Minibinder mutations against methionine sulfoxide reductase MsrB

A tryptophan on a loop is the landmark of this site on MsrB, a bacterial peptide methionine sulfoxide reductase. Around it lie a histidine, a cysteine and a phenylalanine on strands, with further hydrophobic and charged residues on nearby loops.

Target sequence: MTSKTQPQAESPEVEKVEKTDAEWRETLSDDQYRVCRKHGTEPAFTGAYWNTKTSGTYLCACCGQALFSSDTKYDSGSGWPSFWQPLDAAAVGTQTDRSFMMTRTEVHCSRCGAHLGHVFPDGPQPTGDRYCINSVSLHLEPVPDLRADGETGGGKKAGEAKGS

Starting binder, 89 residues: GMENLRRFYRKMKQAGEDFKMSSAMLKMLIEMLLATDPEAELAKMLIEMIYEAQYLMIPAAVRYKFFKGKFFAQADRIRTGTPDDPGDQ

The predicted pose of the binder on its target:
């Protein structure tokens, strides 16, 4: 018998981004660095995205990897942006977090290791998961406003009236 | 059945304990902050710990409410002989 045990297919490894702390500090805001690189937490109800309804893709604030779609975002009432699924299972990594006499599952960017938040089992169908994420770890890339006349993905035509 | 009821109770109870512990931690940190010189380095550290305590406390309240709802819905299914919610597997 050969040694060919056939486990479930695993997601491909994400190509990593590695920088020194000094390099991260040069490109990140103080709050981004404290949360993403030092595992801090933003205060509830203060971040850019806890109540945002804008359609788009949420990217890692550190490395730009796509992490979540607005399609999986929902209002959890928690004061942090919440998602019931990442864009791709390979986009995030997890690890057990036993701090504060609790056991939680930490979530981080699989590409650069940025701390994002935690996942809980109290989310909506279909996954039952709640990814409770710090806004400061994310950058929203909105879909273009399609209400502009005559062009998809675009801004206004040259020569249109300004204001209102 | 009873297996789901017990599971929901355990999750609800754990979330309640997490909330109680984290709210006590938050209260203690706030009291320490209010007794601290606002210019001291300690005040900055206490503020960051308060953010963390909030992140423990509020998510625990969300979990508690969720599993409390699951528990009482499951208890009613048992009382009436109604099958489990298929989404609870």
């Amino acid at each position: 018998m050969t040694s060919k045990t056939q486990p479930q297919a695993e997601s491909p490894e994400v190509e990593k981004v590695e920088k020194t702390d000094a390099e991260w500090r040069e490109t990140l805001s103080d709050d981004q660095y404290r949360v993403c690189r030092k595992h801090g937490t933003e205060p509830a109800f203060t971040g850019a995205y806890w109540n945002t309804k804008t359609s788009g893709t949420y990217l890692c604030a550190c490395c730009g990897q796509a992490l979540f779609s607005s399609d999986t975002k929902y209002d959890s009432g928690s004061g942090w942006p919440s998602f019931w699924q990442p864009l791709d299972a390979a986009a995030v990594g997890t690890q057990t977090d036993r701090s504060f006499m609790m056991t939680r599952t930490e979530v981080h960017c699989s590409r650069c290791g940025a701390h994002l938040g935690h996942v809980f089992p109290d989310g909506p169908q279909p996954t039952g998961d709640r990814y409770c994420i710090n806004s400061v770890s994310l950058h929203l890339e909105p879909v273009p406003d399609l209400r502009a006349d005559g062009e998809t993905g675009g801004g206004k035509k040259a020569g249109e009236a300004k204001g209102s | 059945g009873m297996e789901n009821l017990r599971r929901f109770y355990r999750k609800m109870k754990q979330a309640g304990e997490d909330f109680k512990m984290s709210s006590a931690m938050l209260k203690m940190l706030i009291e320490m902050l209010l007794a601290t010189d606002p210019e001291a380095e300690l005040a900055k550290m206490l503020i960051e710990m308060i953010y963390e305590a909030q992140y423990l406390m509020i998510p625990a309240a969300v979990r508690y409410k969720f599993f409390k709802g699951k528990f009482f819905a499951q208890a009613d299914r048992i009382r009436t002989g109604t099958p489990d919610d298929p989404g609870d597997q």

The binder lays helix 2 across target W80, while helix 1 meets target F100, M101 and M102. Each trial mutates the best design so far, called the incumbent. All structures and outcomes here are computed, so they are plausible predictions that no measurement has confirmed.

Trial 1. As a result of E52I, Y55G and F66R, all in helix 2, predicted affinity is lost. Binder Y55 rests against target T41, W80, H118 and C132 and hydrogen-bonds to the last two, whereas glycine only grazes W80 and R104. I52 keeps target F100 but gives up the hydrogen bond to T41 and the salt bridge with R104. A new bond from binder R66 to the target's G123 backbone apparently cannot compensate.

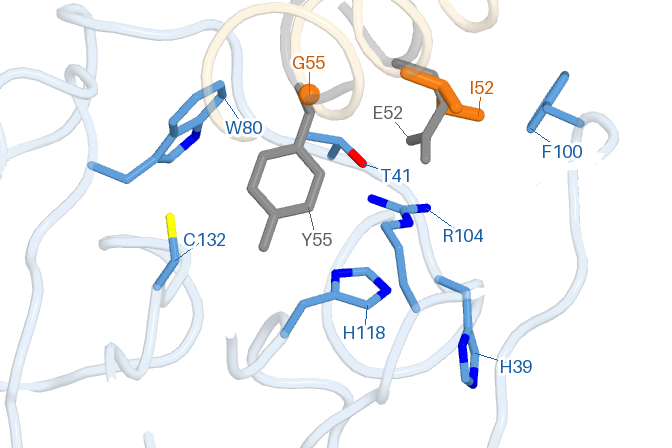
Y55G and E52I near target T41, W80, R104 and H118, with old side chains gray, new ones orange and target residues blue. The close-ups each come from a single predicted structure, whose polar contacts are dashed; a bond that most other predictions lack is treated as absent in the text.

Trial 2. If E52R and R63Y are made, binding is likely to be much poorer. Position 52 now brings a positive charge toward target R104, and tyrosine replaces an arginine that touches target F120 and D122. The variant has no reliable modelled placement, so neither mutation can be singled out.

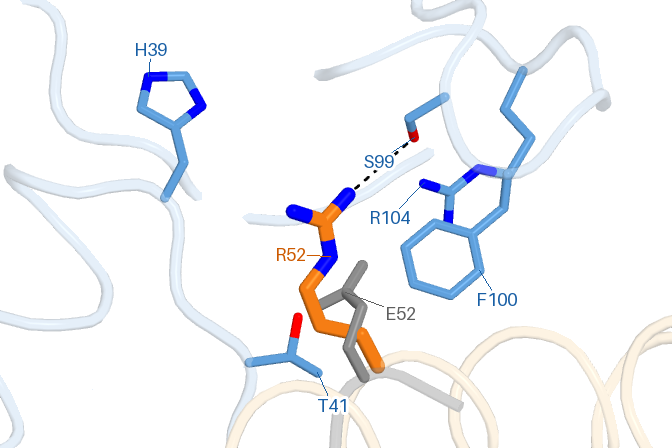
E52R beside target T41, F100 and R104.

Trial 3. The E48D and E52P changes are predicted to hurt binding severely. Aspartate shortens the binder side chain that meets target R34. Proline removes the acid facing target R104 and lacks the backbone NH a helix needs. Distortion of helix 2 is plausible, but the binding geometry is too uncertain to show it.

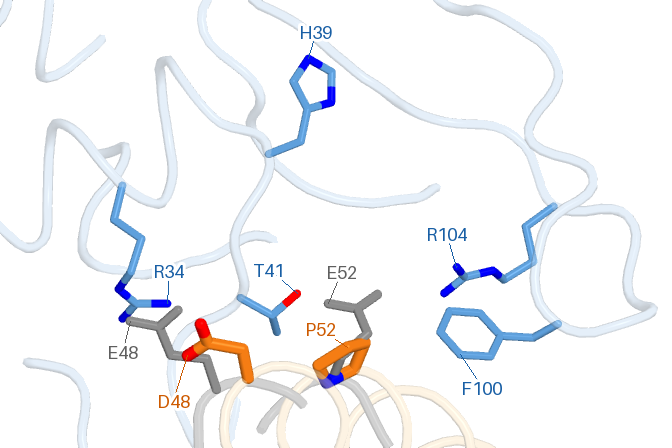
E52P and E48D with target R34, T41 and R104.

Trial 4. There is reason to expect that S22R, E52D and L56T make binding far weaker. Binder S22, in helix 1, has no lasting target contact, and D52 keeps the charge with less reach. Threonine is smaller, more polar and less suited to a helix than L56, which lies against target F100 and M102. Hydrophobic contact may suffer, though no dependable complex emerges.

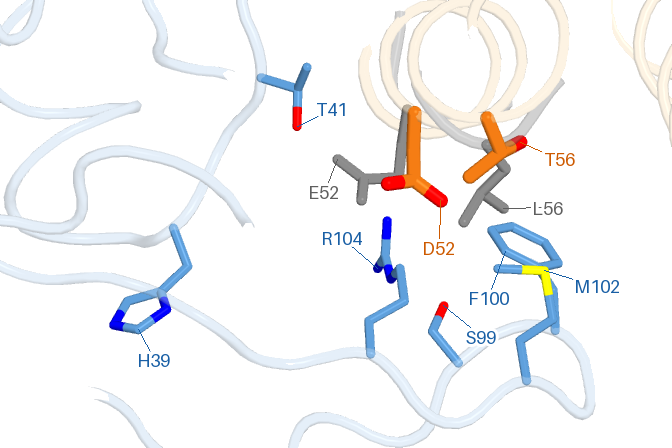
E52D and L56T near target F100, M102 and R104.

Trial 5. With Y55L, F66H and F67W, much of the predicted affinity is lost. Leucine cannot make the tyrosine's side-chain hydrogen bonds at target H118 and C132, while the other mutations exchange the binder rings beside target D122. Losing Y55 is a reasonable suspect, but the variant cannot be placed with confidence.

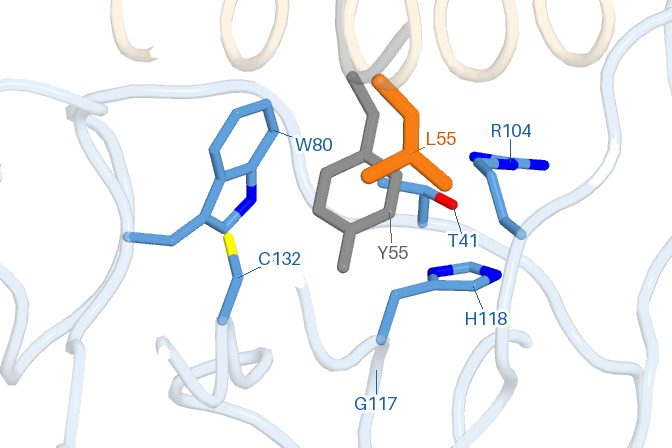
Y55L among target W80, H118 and C132.

Trial 6. If K11R and F67L are made, binding is likely to be poorer. Neither residue at binder position 11, in helix 1, holds a steady contact, and L67 loses the ring's contact with target D122. Elsewhere, binder P59 trades target F120 for R130, and binder D18 and M21 leave target M102, suggesting that the whole binder shifts.

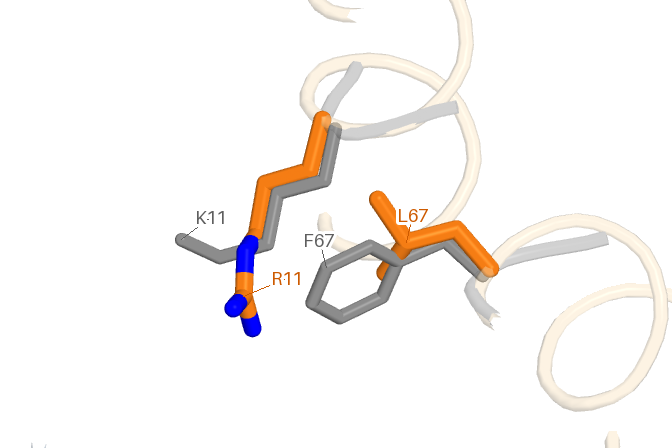
F67L and K11R, with the old binder laid onto the new pose and no target residue close enough to draw.

Trial 7. The Y51F and R63V changes greatly hurt modelled binding. Binder Y51, against target R34 and P43, loses only its hydroxyl. Valine puts a short, branched side chain that helices disfavor where R63 meets target F120 and D122. Without a trustworthy structure, the cause stays open.

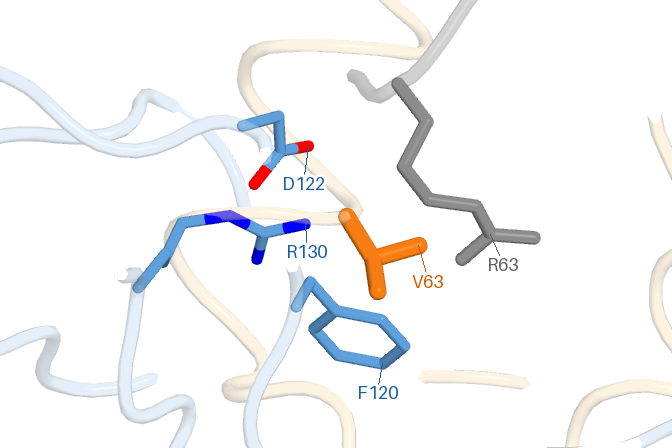
R63V near target F120, D122 and R130, with the variant laid onto the earlier design's pose.

Trial 8. There is reason to expect that E52F, Q54L and V62T make binding much weaker. The first two remove polar groups that bond to target T41, R104 and the A44 backbone. The third adds a hydroxyl where valine touches target S78 and R130. These look like polarity mismatches, but no credible placement supports that reading.

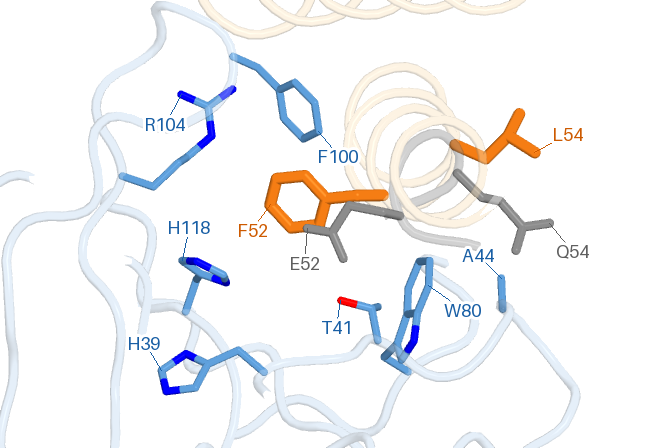
E52F and Q54L near target T41, A44 and R104.

Trial 9. As a result of K11R, P59N and F67W, predicted affinity is gained, and this design becomes the incumbent. Binder P59 lies against target W80 and F120; asparagine keeps F120 and adds a hydrogen bond to target R130. Removing proline may also relax helix 2. Binder R63 loses its contact with target D122 but also leaves the like charge of R130. Binder R11 has no steady partner and W67 only brushes target P121 and D122, so N59 is the likeliest contributor, though it is not isolated.

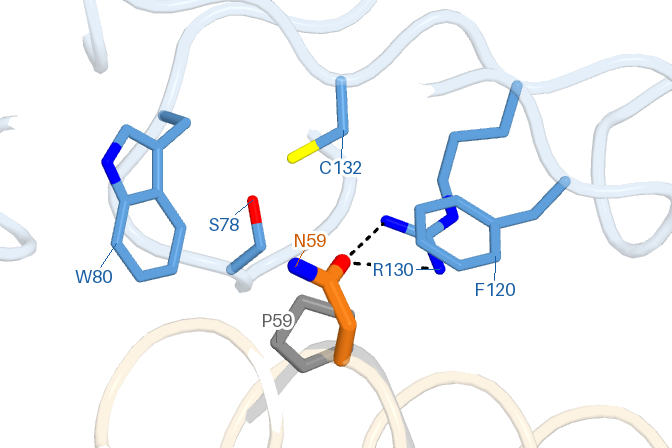
P59N among target W80, F120 and R130.

Trial 10. If Y51S and F66R are made, binding is likely to be comparable, and neither is kept. Serine loses target R34 and only skims T41 and P43. Arginine keeps contact with target D122 and bonds to the backbone there and at G123, whose carbonyls suit its donor groups. The loss and gain may cancel.

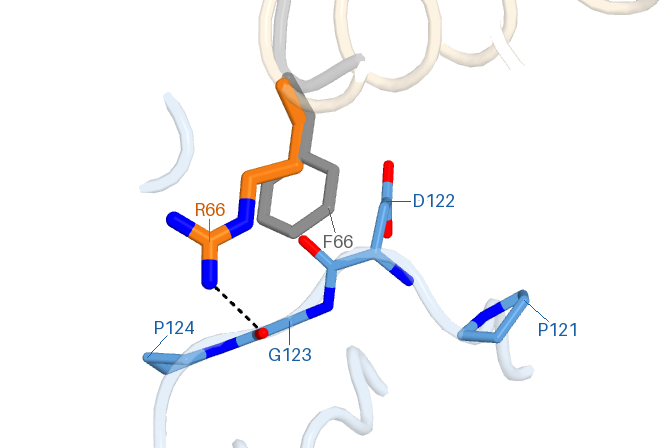
F66R beside target D122 and G123.

Trial 11. The D18F, E48Q and Y51W changes are neutral for predicted binding and are dropped. Binder F18 touches target M102 as aspartate did, and W51 keeps target R34 and P43. Binder Q48 stays against R34 but loses the incumbent's salt bridge to it. The larger rings find no new partners.

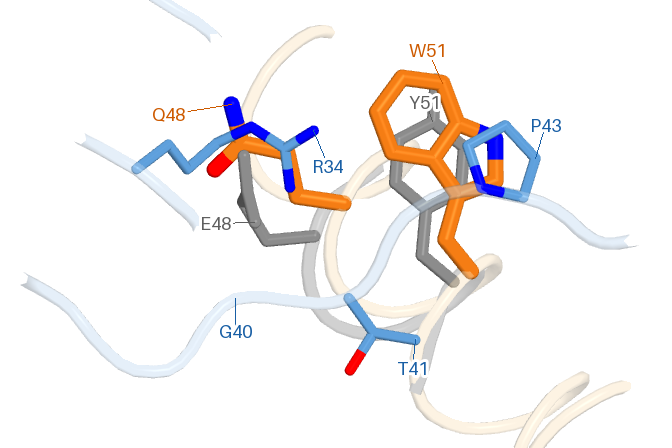
Y51W and E48Q near target R34 and P43.

Trial 12. There is reason to expect that D18I and E48D make binding neither stronger nor weaker, so the incumbent stays. Binder I18 still meets target M102, and D48 forms the salt bridge with target R34 despite its shorter reach. This tolerance points toward proline as the problem in trial 3.

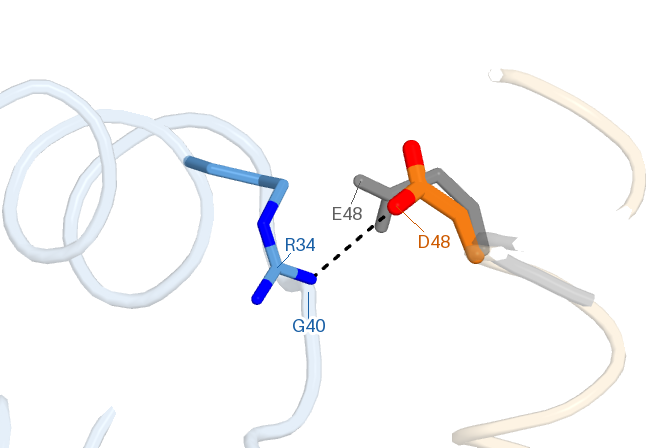
E48D beside target R34 and G40.

Trial 13. With E52K, L56Y and R63Q, predicted affinity is neither gained nor lost, and none is adopted. Lysine gives up target T41 and R104 but bonds to the H39 backbone. Tyrosine preserves leucine's contacts and adds hydrogen bonds to target D97 and S99, while glutamine keeps target F120. A positive charge at binder position 52 is therefore tolerable in this company.

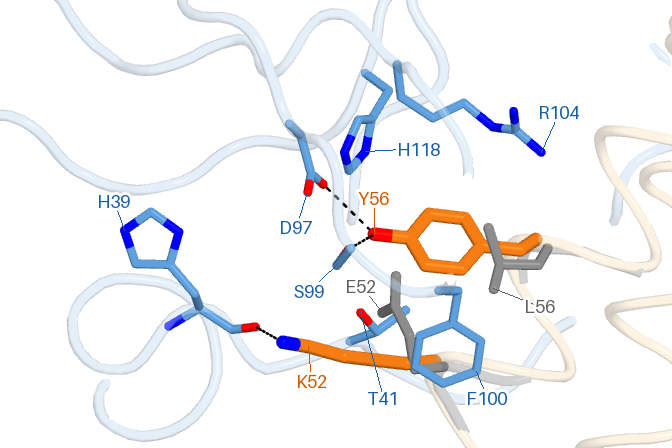
L56Y and E52K near target H39, D97, S99 and F100.

Trial 14. If R63G and G87D are made, binding is likely to be better, and both enter the new incumbent. Glycine gives up target F120 and only grazes D122 and R130, while D87, in a binder loop, gains contact with target Q125. Removing a bulky cation near R130 may help, as may the new loop contact, but the two cannot be separated.

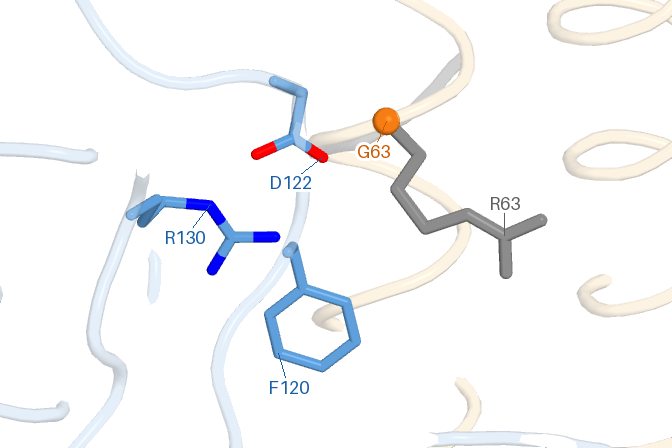
R63G near target F120, D122 and R130.

Trial 15. The R11F, Y55T and V62E changes are predicted to hurt binding badly and are discarded. Binder R11 now touches target P121, which phenylalanine fails to do. Threonine retains only target W80 from the tyrosine's network. Glutamate replaces valine's snug fit against target S78 and R130 with glancing contacts and forms no salt bridge.

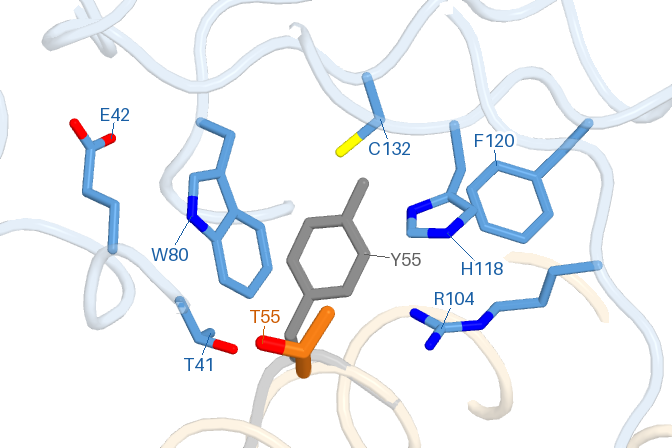
Y55T among target T41, W80, H118 and C132.

Trial 16. There is reason to expect that E48R and E52D leave binding about as strong, and the incumbent stays. Binder R48 still touches target R34 despite their like charges. Binder D52 keeps target T41 and F100 but loses the salt bridge with R104. That bridge appears dispensable, which shifts suspicion in trial 4 toward L56T or S22R.

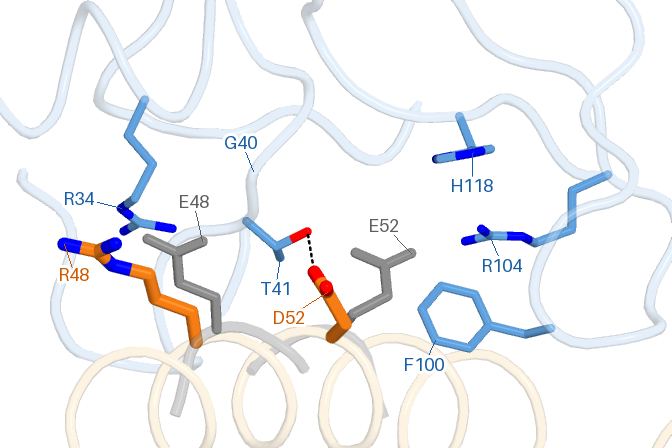
E52D and E48R near target R34, T41 and R104.

Trial 17. As a result of Y51E, N59L and D87A, predicted affinity falls sharply. Glutamate replaces the ring against target P43, leucine cannot hydrogen-bond to target R130, and alanine trims the side chain touching target Q125. No reliable complex is obtained, so the blame cannot be divided.

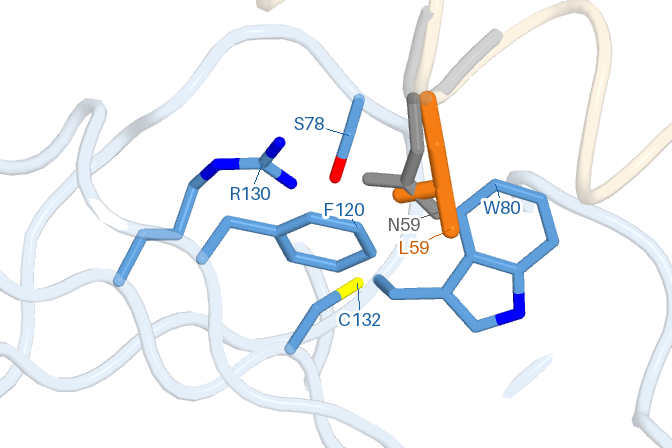
N59L among target W80, F120 and R130.

The best design is that of trial 14, carrying K11R, P59N, R63G, F67W and G87D. It is predicted to bind far better than the start, with a confidently modelled interface.

Final sequence: GMENLRRFYRRMKQAGEDFKMSSAMLKMLIEMLLATDPEAELAKMLIEMIYEAQYLMINAAVGYKFWKGKFFAQADRIRTGTPDDPDDQ

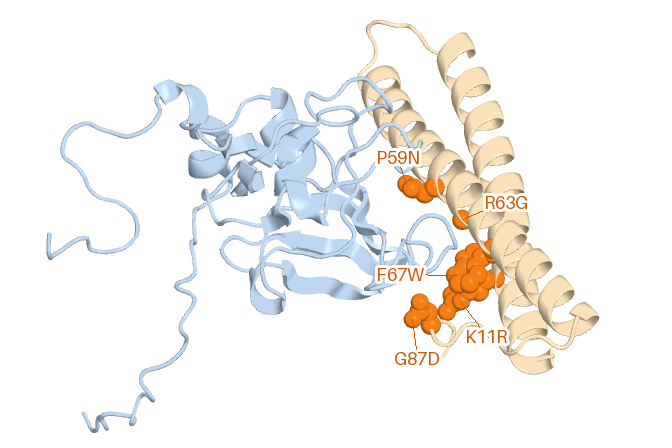
The final complex, with the target pale blue, the binder pale orange and side chains that differ from the start as orange spheres.

The predictions favor a binder whose helix 2 sets Y55 against target W80, hydrogen-bonded to H118 and C132. Every variant lacking this tyrosine fares worse, though each carries other mutations too. They also favor leucine or tyrosine at binder position 56 against target F100 and M102, asparagine at 59 for target R130, and glycine at 63 together with aspartate at 87. Binder Q54, I58 and V62 complete the contact with target A44, S78 and W80, and are best retained.

Binder positions 18, 48 and 51 accept varied side chains, and neither salt bridge, to target R34 or R104, looks essential. Position 52 is tolerated as glutamate, aspartate or lysine, each with a hydrogen bond to the target. On the evidence of combined mutations, the predictions argue against proline or hydrophobic residues at 52, threonine at 56, polar replacements at 62, and tyrosine or valine at 63.